# A nanobody interface on the Rof antiterminator

The binder covers a largely helical surface of Rof, a transcriptional antiterminator from Gammaproteobacteria. Acidic and hydrophobic side chains lie close together on this helix, with a short loop and a strand alongside. All structures and binding outcomes here come from computation, not from experiment.

Target sequence: MSSNDYQPISCDLHSEYELLAMHRKPVTVQYLDDQGAEQHFQGIIKDLVTRDGAEYMQLEGEDGTLEVRLDRIERVRKH

Starting nanobody (VHH) sequence: QVQLQESGGGLVEAGGSLRLSCLGSGLSSSFGAVGWFRQAPGKEREFVASISLRGGRTNYADSVKGRFTISRDNAKNTVYLQMSSLKPEDTAVYYCAGLLPGLSLVWGQGTQVTVSS

The predicted pose of the binder on its target:
């Protein structure tokens, strides 16, 4: 996925992700992969990072880690 | 190094109200968000409420929605937790926490809230 097509999410949504991270509880992230296919990942939000003009969420779960661009996230559901 | 200081705890009758304060020098410049957590004896620390210091978003645990209100006063470097309609199950040590870049938390020392029946 090219970072030059990144569409920044709203400041409001970014703040929502920060508040979700404060819960320290697993979430399920529904997102689109590089091929545009819907994927799901269950884990704890570990960081929100900016790299090469794009913003990413980093998660750790039982089955590994995920880094996903914020504009590719369709939904984050807390559990 | 920013340190957080809670105040406002005490003993209150069921149905009563208390306001907790969380003071930190340079609070909004150091943290993206501030939250309140609580820990009752023999239980794990649990989330209560949080507020973004970059915007106006708030979040509440289901158990306190409609009874507790989190707010901020940037000029006073203070975040408040207004607690109303208090119940004995709200008895706990309440901790303020600040969310650093990298999403780690800085904790205050805690303030005891005891709700008598």
């Amino acid at each position: 996925m090219s970072s030059n097509d990144y569409q920044p999410i709203s400041c409001d949504l970014h703040s929502e992700y920060e508040l979700l991270a404060m819960h320290r509880k697993p979430v399920t992230v529904q997102y689109l992969d590089d091929q545009g296919a819907e994927q799901h990942f269950q884990g704890i939000i570990k960081d929100l990072v900016t790299r090469d003009g794009a913003e990413y969420m980093q998660l750790e779960g039982e089955d590994g880690t995920l880094e996903v661009r914020l504009d590719r996230i369709e939904r984050v559901r807390k559990h | 190094q920013v340190q957080l200081q809670e105040s406002g705890g005490g003993l209150v009758e069921a149905g009563g109200s208390l306001r907790l304060s969380c003071l930190g020098s340079g609070l909004s410049s150091s943290f993206g968000a501030v939250g309140w957590f609580r820990q009752a004896p023999g239980k794990e620390r649990e989330f209560v409420a949080s507020i973004s210091l970059r915007g106006g978003r708030t979040n509440y645990a289901d158990s306190v929605k409609g009874r507790f209100t989190i707010s901020r006063d940037n000029a006073k470097n203070t975040v408040y937790l207004q607690m109303s309609s208090l119940k004995p199950e709200d008895t706990a040590v309440y901790y303020c926490a600040g969310l650093l870049p990298g999403l780690s938390l800085v904790w205050g020392q805690g303030t005891q809230v005891t709700v008598s029946s």

Residues are numbered sequentially along each chain, not by an antibody scheme. At the start, the binder's CDR2 loop meets target Asp12, Ser15, Glu16, Glu18 and His23, while its framework residues Phe37 and Phe47 rest on target Met22 and His23. CDR3 reaches from the helix to target Arg24, Lys46 and Asp47. Each design mutates the binder and is compared with the parent, the best design up to that point.

## The face of the helix

The first design changes Gly35 to Glu and Arg57 to Ile. Gly35 grazes target Met22, and Arg57 forms salt bridges with target Asp12 and Glu16. The design is predicted to bind much worse, and it has no reliable pose from which to read contacts. Losing a charge pair while placing a carboxylate near methionine is a plausible cause.

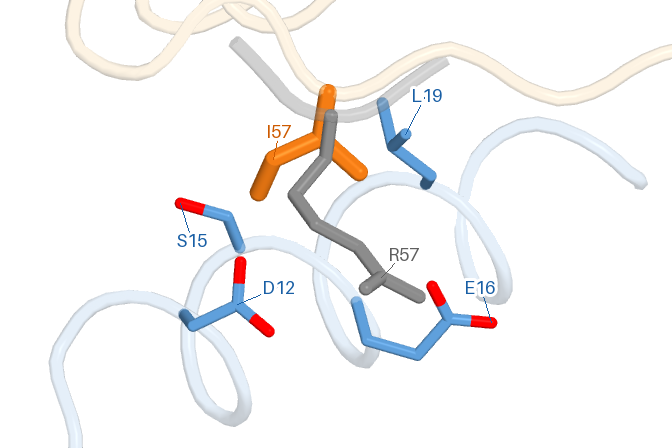
Arg57 to Ile, overlaid on the parent's pose near target Asp12, Ser15, Glu16 and Leu19, with the old side chain gray, the new one orange and target residues blue. Throughout, dashed lines are the polar contacts of just the one model drawn; the text counts only contacts that most of the models share.

The next design combines Ser50 to Leu, at the edge of target Leu19 and Met22, with Leu105 to Asp, where the leucine lies against target Arg24. Predicted binding is far worse, again without a dependable pose. Aspartate could in principle pair with arginine, but it gives up nonpolar contact, and leucine may be too large for position 50.

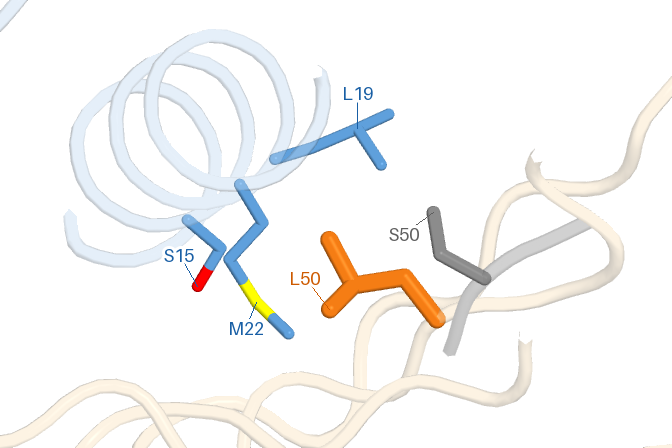
Ser50 to Leu beside target Ser15, Leu19 and Met22.

Ser52 to Thr alters a residue that hydrogen-bonds to target Ser15, and the accompanying Gly55 to Leu adds a side chain where there is no stable contact. This pair is predicted to bind worse. Its placement is uncertain, so contacts offer no explanation.

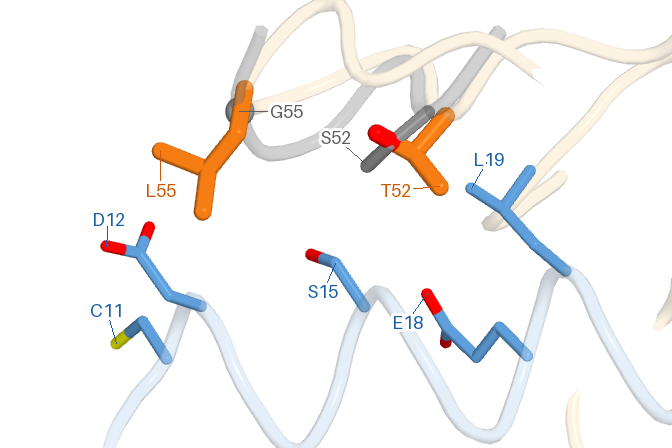
Ser52 to Thr and Gly55 to Leu near target Cys11, Asp12, Ser15, Glu18 and Leu19.

Ser52 to Thr, again at the hydrogen bond to target Ser15, is then paired with Pro101 to Ser, at a CDR3 position with no lasting target contact. The prediction is for much worse binding, with the pose unresolved. This design and the previous one share Thr52, which may fit this parent poorly, but neither tests it alone.

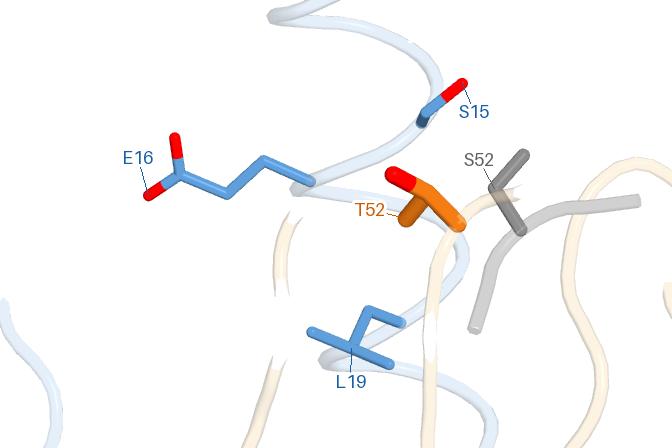
Ser52 to Thr with target Ser15, Glu16 and Leu19.

Ala33 to Ile and Ser50 to Ile enlarge two residues that lightly brush target Leu19 and Met22. The result is predicted to bind worse and cannot be placed with confidence. Isoleucine matches the hydrophobic character of this patch, but two branched side chains may need more room than it offers.

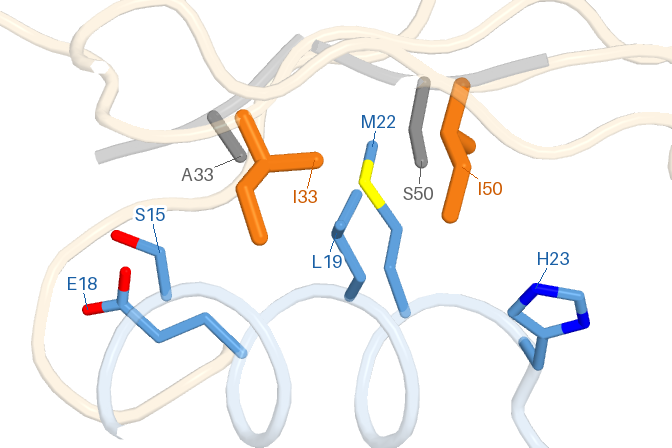
Ala33 to Ile and Ser50 to Ile facing target Glu18, Leu19, Met22 and His23.

Another design changes Gly32 to Lys, close to target Glu18, and Ser52 to Tyr, replacing the hydrogen-bond partner of target Ser15. Binding is predicted to be worse. No trustworthy pose shows whether the lysine reaches the glutamate, and the tyrosine ring may crowd the helix.

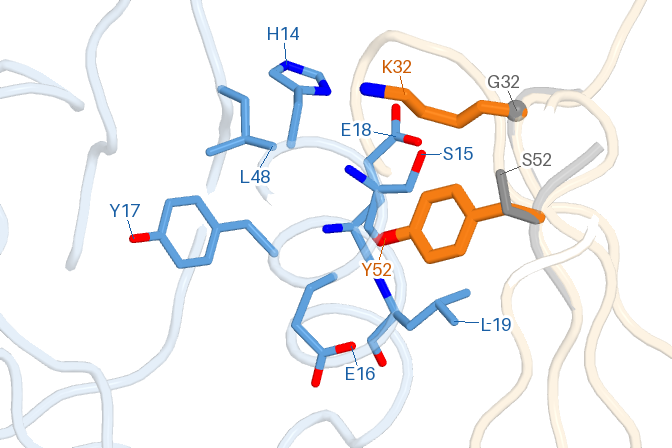
Ser52 to Tyr and Gly32 to Lys, overlaid on the parent's pose near target His14, Ser15, Glu18, Leu19 and Leu48.

Ser50 to Leu, bordering target Leu19 and Met22, returns with Arg57 to Lys, at the salt bridges to target Asp12 and Glu16. This design is also predicted to bind worse, with no settled pose. Because lysine keeps the charge, suspicion falls on bulk at position 50, a feature of three unfavorable designs, although a contribution from the lysine cannot be excluded.

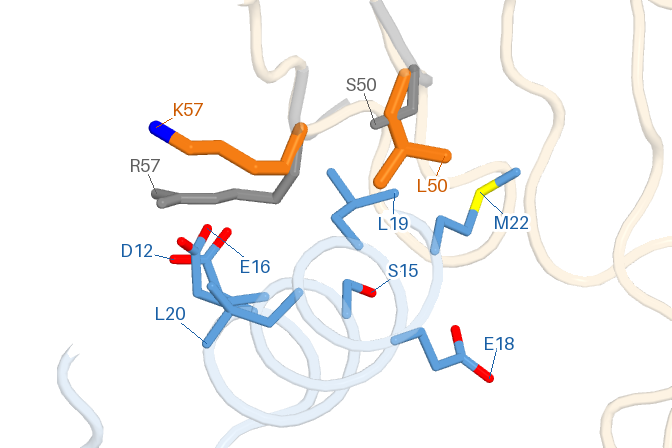
Arg57 to Lys and Ser50 to Leu, overlaid on the parent's pose by target Asp12, Glu16, Leu19 and Met22.

## Around target Met22 and the neighboring strand

Gly35 to Met and Leu99 to His both lie near target Met22, which the glycine skims and the leucine contacts together with target Glu18. Much worse binding is predicted, and the pose is indeterminate. Both glutamate and methionine at position 35 accompany large losses, suggesting little space there, though the more polar histidine could also be responsible.

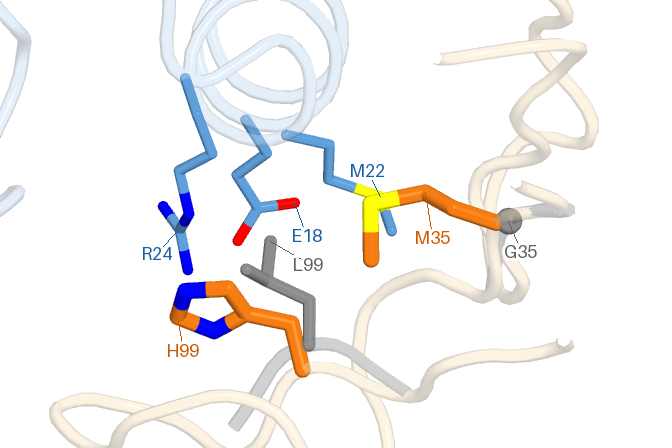
Leu99 to His and Gly35 to Met around target Glu18, Met22 and Arg24.

Leu99 to Ile reshapes the contact with target Glu18 and Met22. It comes with Leu103 to Trp, where the leucine sits against target Ala21, Lys46 and Asp47 and makes a backbone hydrogen bond to target Arg24. The design is predicted to bind far worse and lacks a credible pose. Both new residues are hydrophobic, so shape or size is the likelier problem.

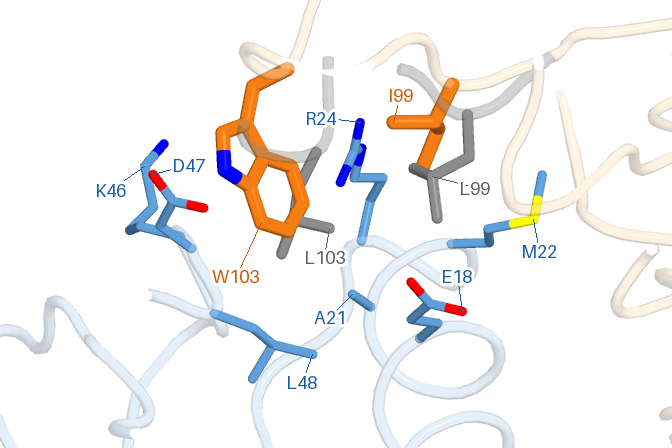
Leu103 to Trp and Leu99 to Ile among target Glu18, Ala21, Met22, Arg24, Lys46 and Asp47.

Pro101 to Ser and Ser104 to Gly change two loosely engaged CDR3 residues: the proline has no steady partner, and the serine only grazes target Arg24. This design is predicted to bind much better and becomes the parent. Ser101 hydrogen-bonds to the backbone of target Leu48, and the Gly104 backbone bonds to target Asp47. Binder Ala33 and Ser50 settle onto target Met22, and Ser52 lies closer against target Ser15.

Some contacts are given up: the salt bridge from binder Arg54 to target Glu18, the bond from binder Asn59 to target His23, and the contact of binder Leu99 with target Met22. A more flexible CDR3 probably turns its backbone toward the strand. Ser101 gave no benefit alongside Thr52 earlier, which hints that Gly104 matters, but neither mutation is isolated.

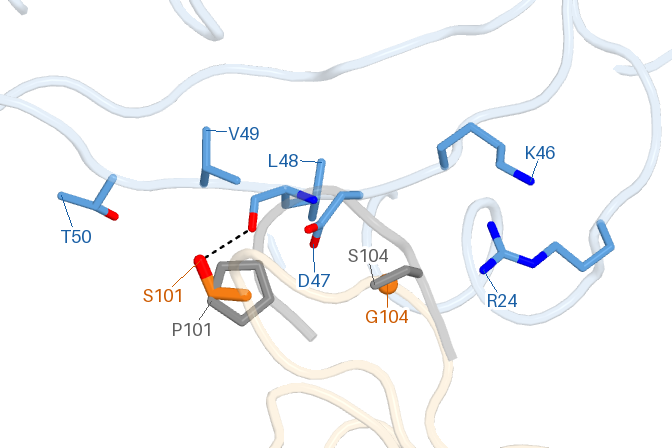
Pro101 to Ser and Ser104 to Gly, with the old binder overlaid on the new pose, beside target Arg24, Asp47, Leu48 and Val49.

Ser101 to Gly removes the hydroxyl at the bond to target Leu48, while Leu105 to Ile alters a residue lying on target Met22 and Arg24. Predicted binding is about the same, and the parent is kept. Gly101 only brushes the strand, and Ile105 retains target Met22 alone. New contacts may compensate: binder Ala33 with target Glu18, binder Phe37 with target Arg24, and binder Leu99 with target Leu48.

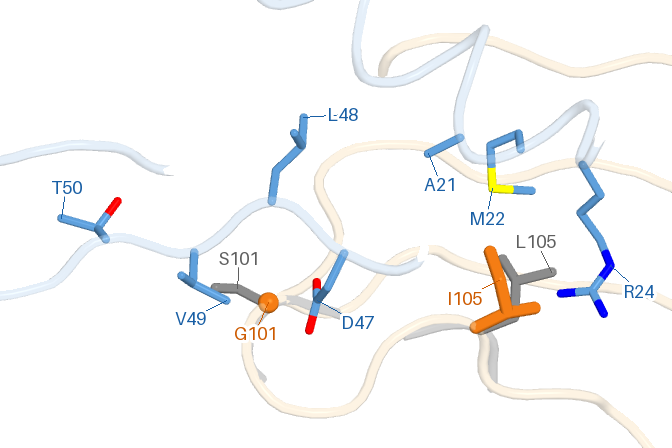
Leu105 to Ile and Ser101 to Gly near target Met22, Arg24, Asp47, Leu48 and Val49.

## CDR1 and CDR2 along the start of the helix

Gly32 to Leu adds bulk at a faint contact with target Glu18, and Ser52 to Thr adds a methyl group to the residue bonded to target Ser15. The design is predicted to bind better, and both mutations carry forward. Leu32 spans target Glu18 and Leu48, while Thr52 lies against target Ser15, Glu18 and Leu19 without the hydrogen bond. Binder Phe37 gains target Arg24 and binder Asn59 gains target Leu19, as binder Leu99 leaves target Glu18.

Broader nonpolar contact probably accounts for the gain. Thr52 appeared in two unfavorable designs before CDR3 changed, so its effect may depend on the pose or on its partner mutation.

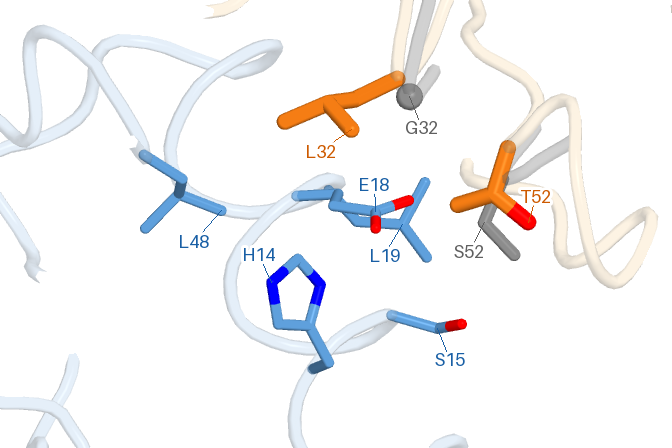
Ser52 to Thr and Gly32 to Leu against target Ser15, Glu18, Leu19 and Leu48.

Gly55 to Leu, at a position still without a stable contact, is combined with Leu100 to Arg, at the fringe of target Asp47. Predicted binding is better again, making this the new parent. Leu55 covers target Cys11 and Asp12, whereas Arg100 stays marginal and forms no salt bridge. The added coverage could help, as could a positive charge near an acidic surface.

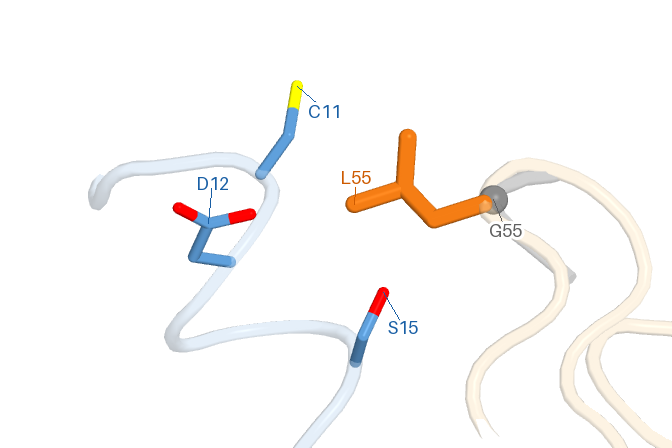
Gly55 to Leu next to target Cys11, Asp12 and Ser15.

Thr52 to Ser trims the residue touching target Ser15, Glu18 and Leu19, and Arg57 to Leu removes the partner in a salt bridge with target Asp12. Predicted binding is essentially unchanged, so the parent stands. Ser52 and Leu57 both rest on target Ser15. The salt bridge appears dispensable here, perhaps because it is exposed to solvent or because the leucine's contact replaces it.

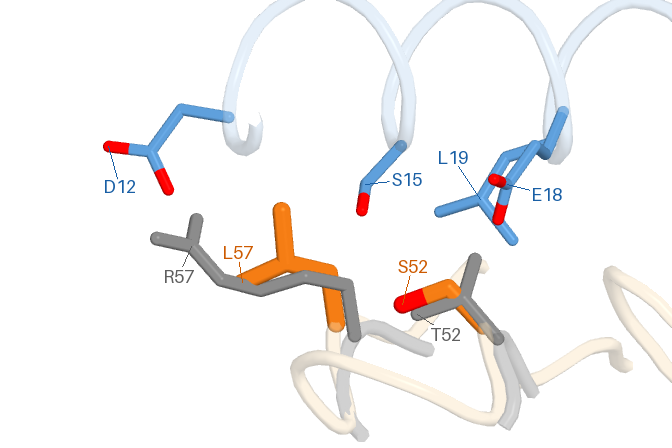
Thr52 to Ser and Arg57 to Leu with target Asp12, Ser15, Glu18 and Leu19.

## The strand and the edges of the site

Leu32 to Ala shortens the side chain spanning target Glu18 and Leu48, and Gly104 to Asp replaces a residue whose backbone bonds to target Asp47. This design is predicted to bind much worse, and no reliable pose emerges. Aspartate may restrict the loop and repel target Asp47, while alanine probably leaves a gap; the two effects cannot be separated.

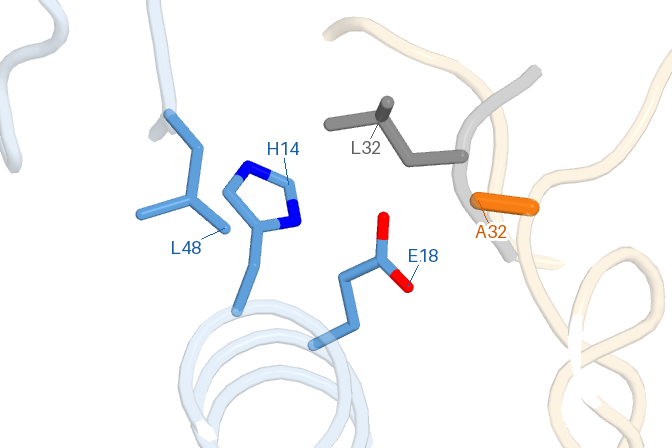
Leu32 to Ala near target His14, Glu18 and Leu48.

Ser50 to Ala and Ser101 to Ala remove hydroxyls from residues that respectively contact target Met22 and bond to the backbone of target Leu48. The design is predicted to bind about as well as the parent and is not adopted. Ala50 keeps its contact, Ala101 merely skims the strand, and binder Asn59 regains its bond to target His23. Small size seems to matter more than polarity at position 50.

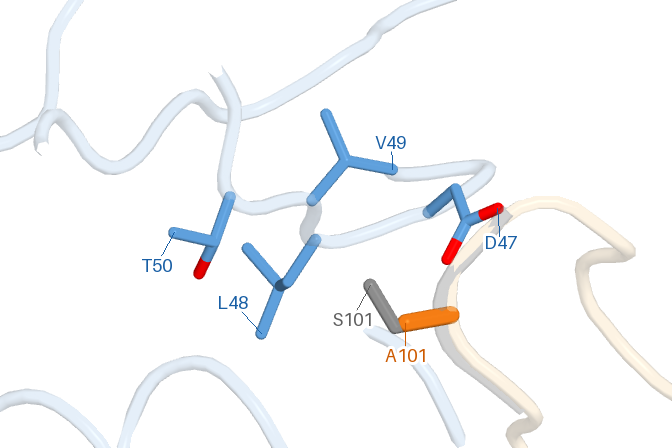
Ser101 to Ala beside target Asp47, Leu48, Val49 and Thr50.

Leu55 to Gly and Ser101 to Pro restore the starting residues at the contacts with target Cys11 and Asp12 and with the backbone of target Leu48. The prediction shows no appreciable change, and the parent remains. Gly55 loses its contacts and Pro101 only grazes the strand, while binder Leu99 picks up target Leu48. Neither Leu55 nor Ser101 appears essential, which points indirectly to Gly104 as the main source of the earlier CDR3 gain.

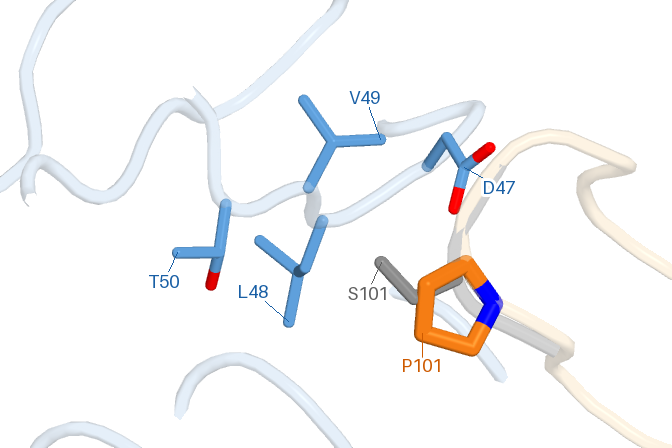
Ser101 to Pro alongside target Asp47, Leu48, Val49 and Thr50.

## What the predictions favor on this surface

The best design carries Gly32 to Leu, Ser52 to Thr, Gly55 to Leu, Leu100 to Arg, Pro101 to Ser and Ser104 to Gly. It is predicted to bind much better than the starting nanobody, with a confidently modelled interface.

Final sequence: QVQLQESGGGLVEAGGSLRLSCLGSGLSSSFLAVGWFRQAPGKEREFVASITLRLGRTNYADSVKGRFTISRDNAKNTVYLQMSSLKPEDTAVYYCAGLRSGLGLVWGQGTQVTVSS

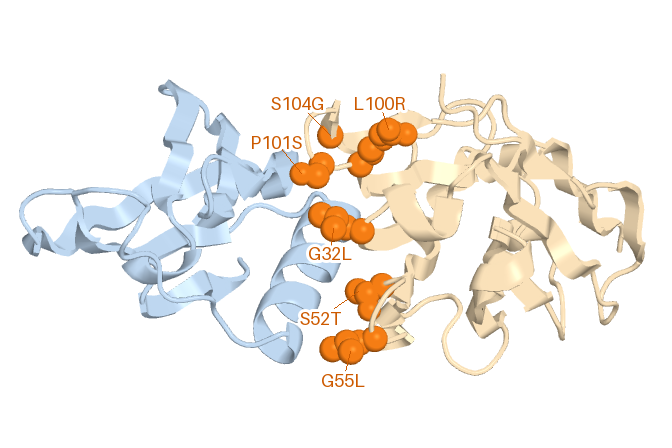
The whole final complex, with the target pale blue, the binder pale orange and side chains that differ from the start shown as orange spheres.

The predictions favor a CDR3 that presents its backbone to target Asp47, as binder Gly102, Leu103 and Gly104 do, with glycine at position 104. They also favor nonpolar cover along the helix. Binder Ala33, Phe47, Ser50 and Leu105 surround target Met22, Phe37 and Leu105 meet target Arg24, Thr52 and Asn59 lie on target Leu19, and Leu32 links helix to strand.

Other binder positions are more tolerant. Position 101 accepts serine, glycine, alanine or proline, and in the later designs predicted binding survives the loss of Leu55 or of the Arg57 salt bridge.

Binder positions 33, 35 and 50 are best kept small, position 52 serine or threonine, and position 105 leucine or isoleucine. Aspartate at 104 or 105, large aromatics at 52 or 103, and replacements for Leu99 all accompany worse predicted binding, although each is seen only together with a second mutation.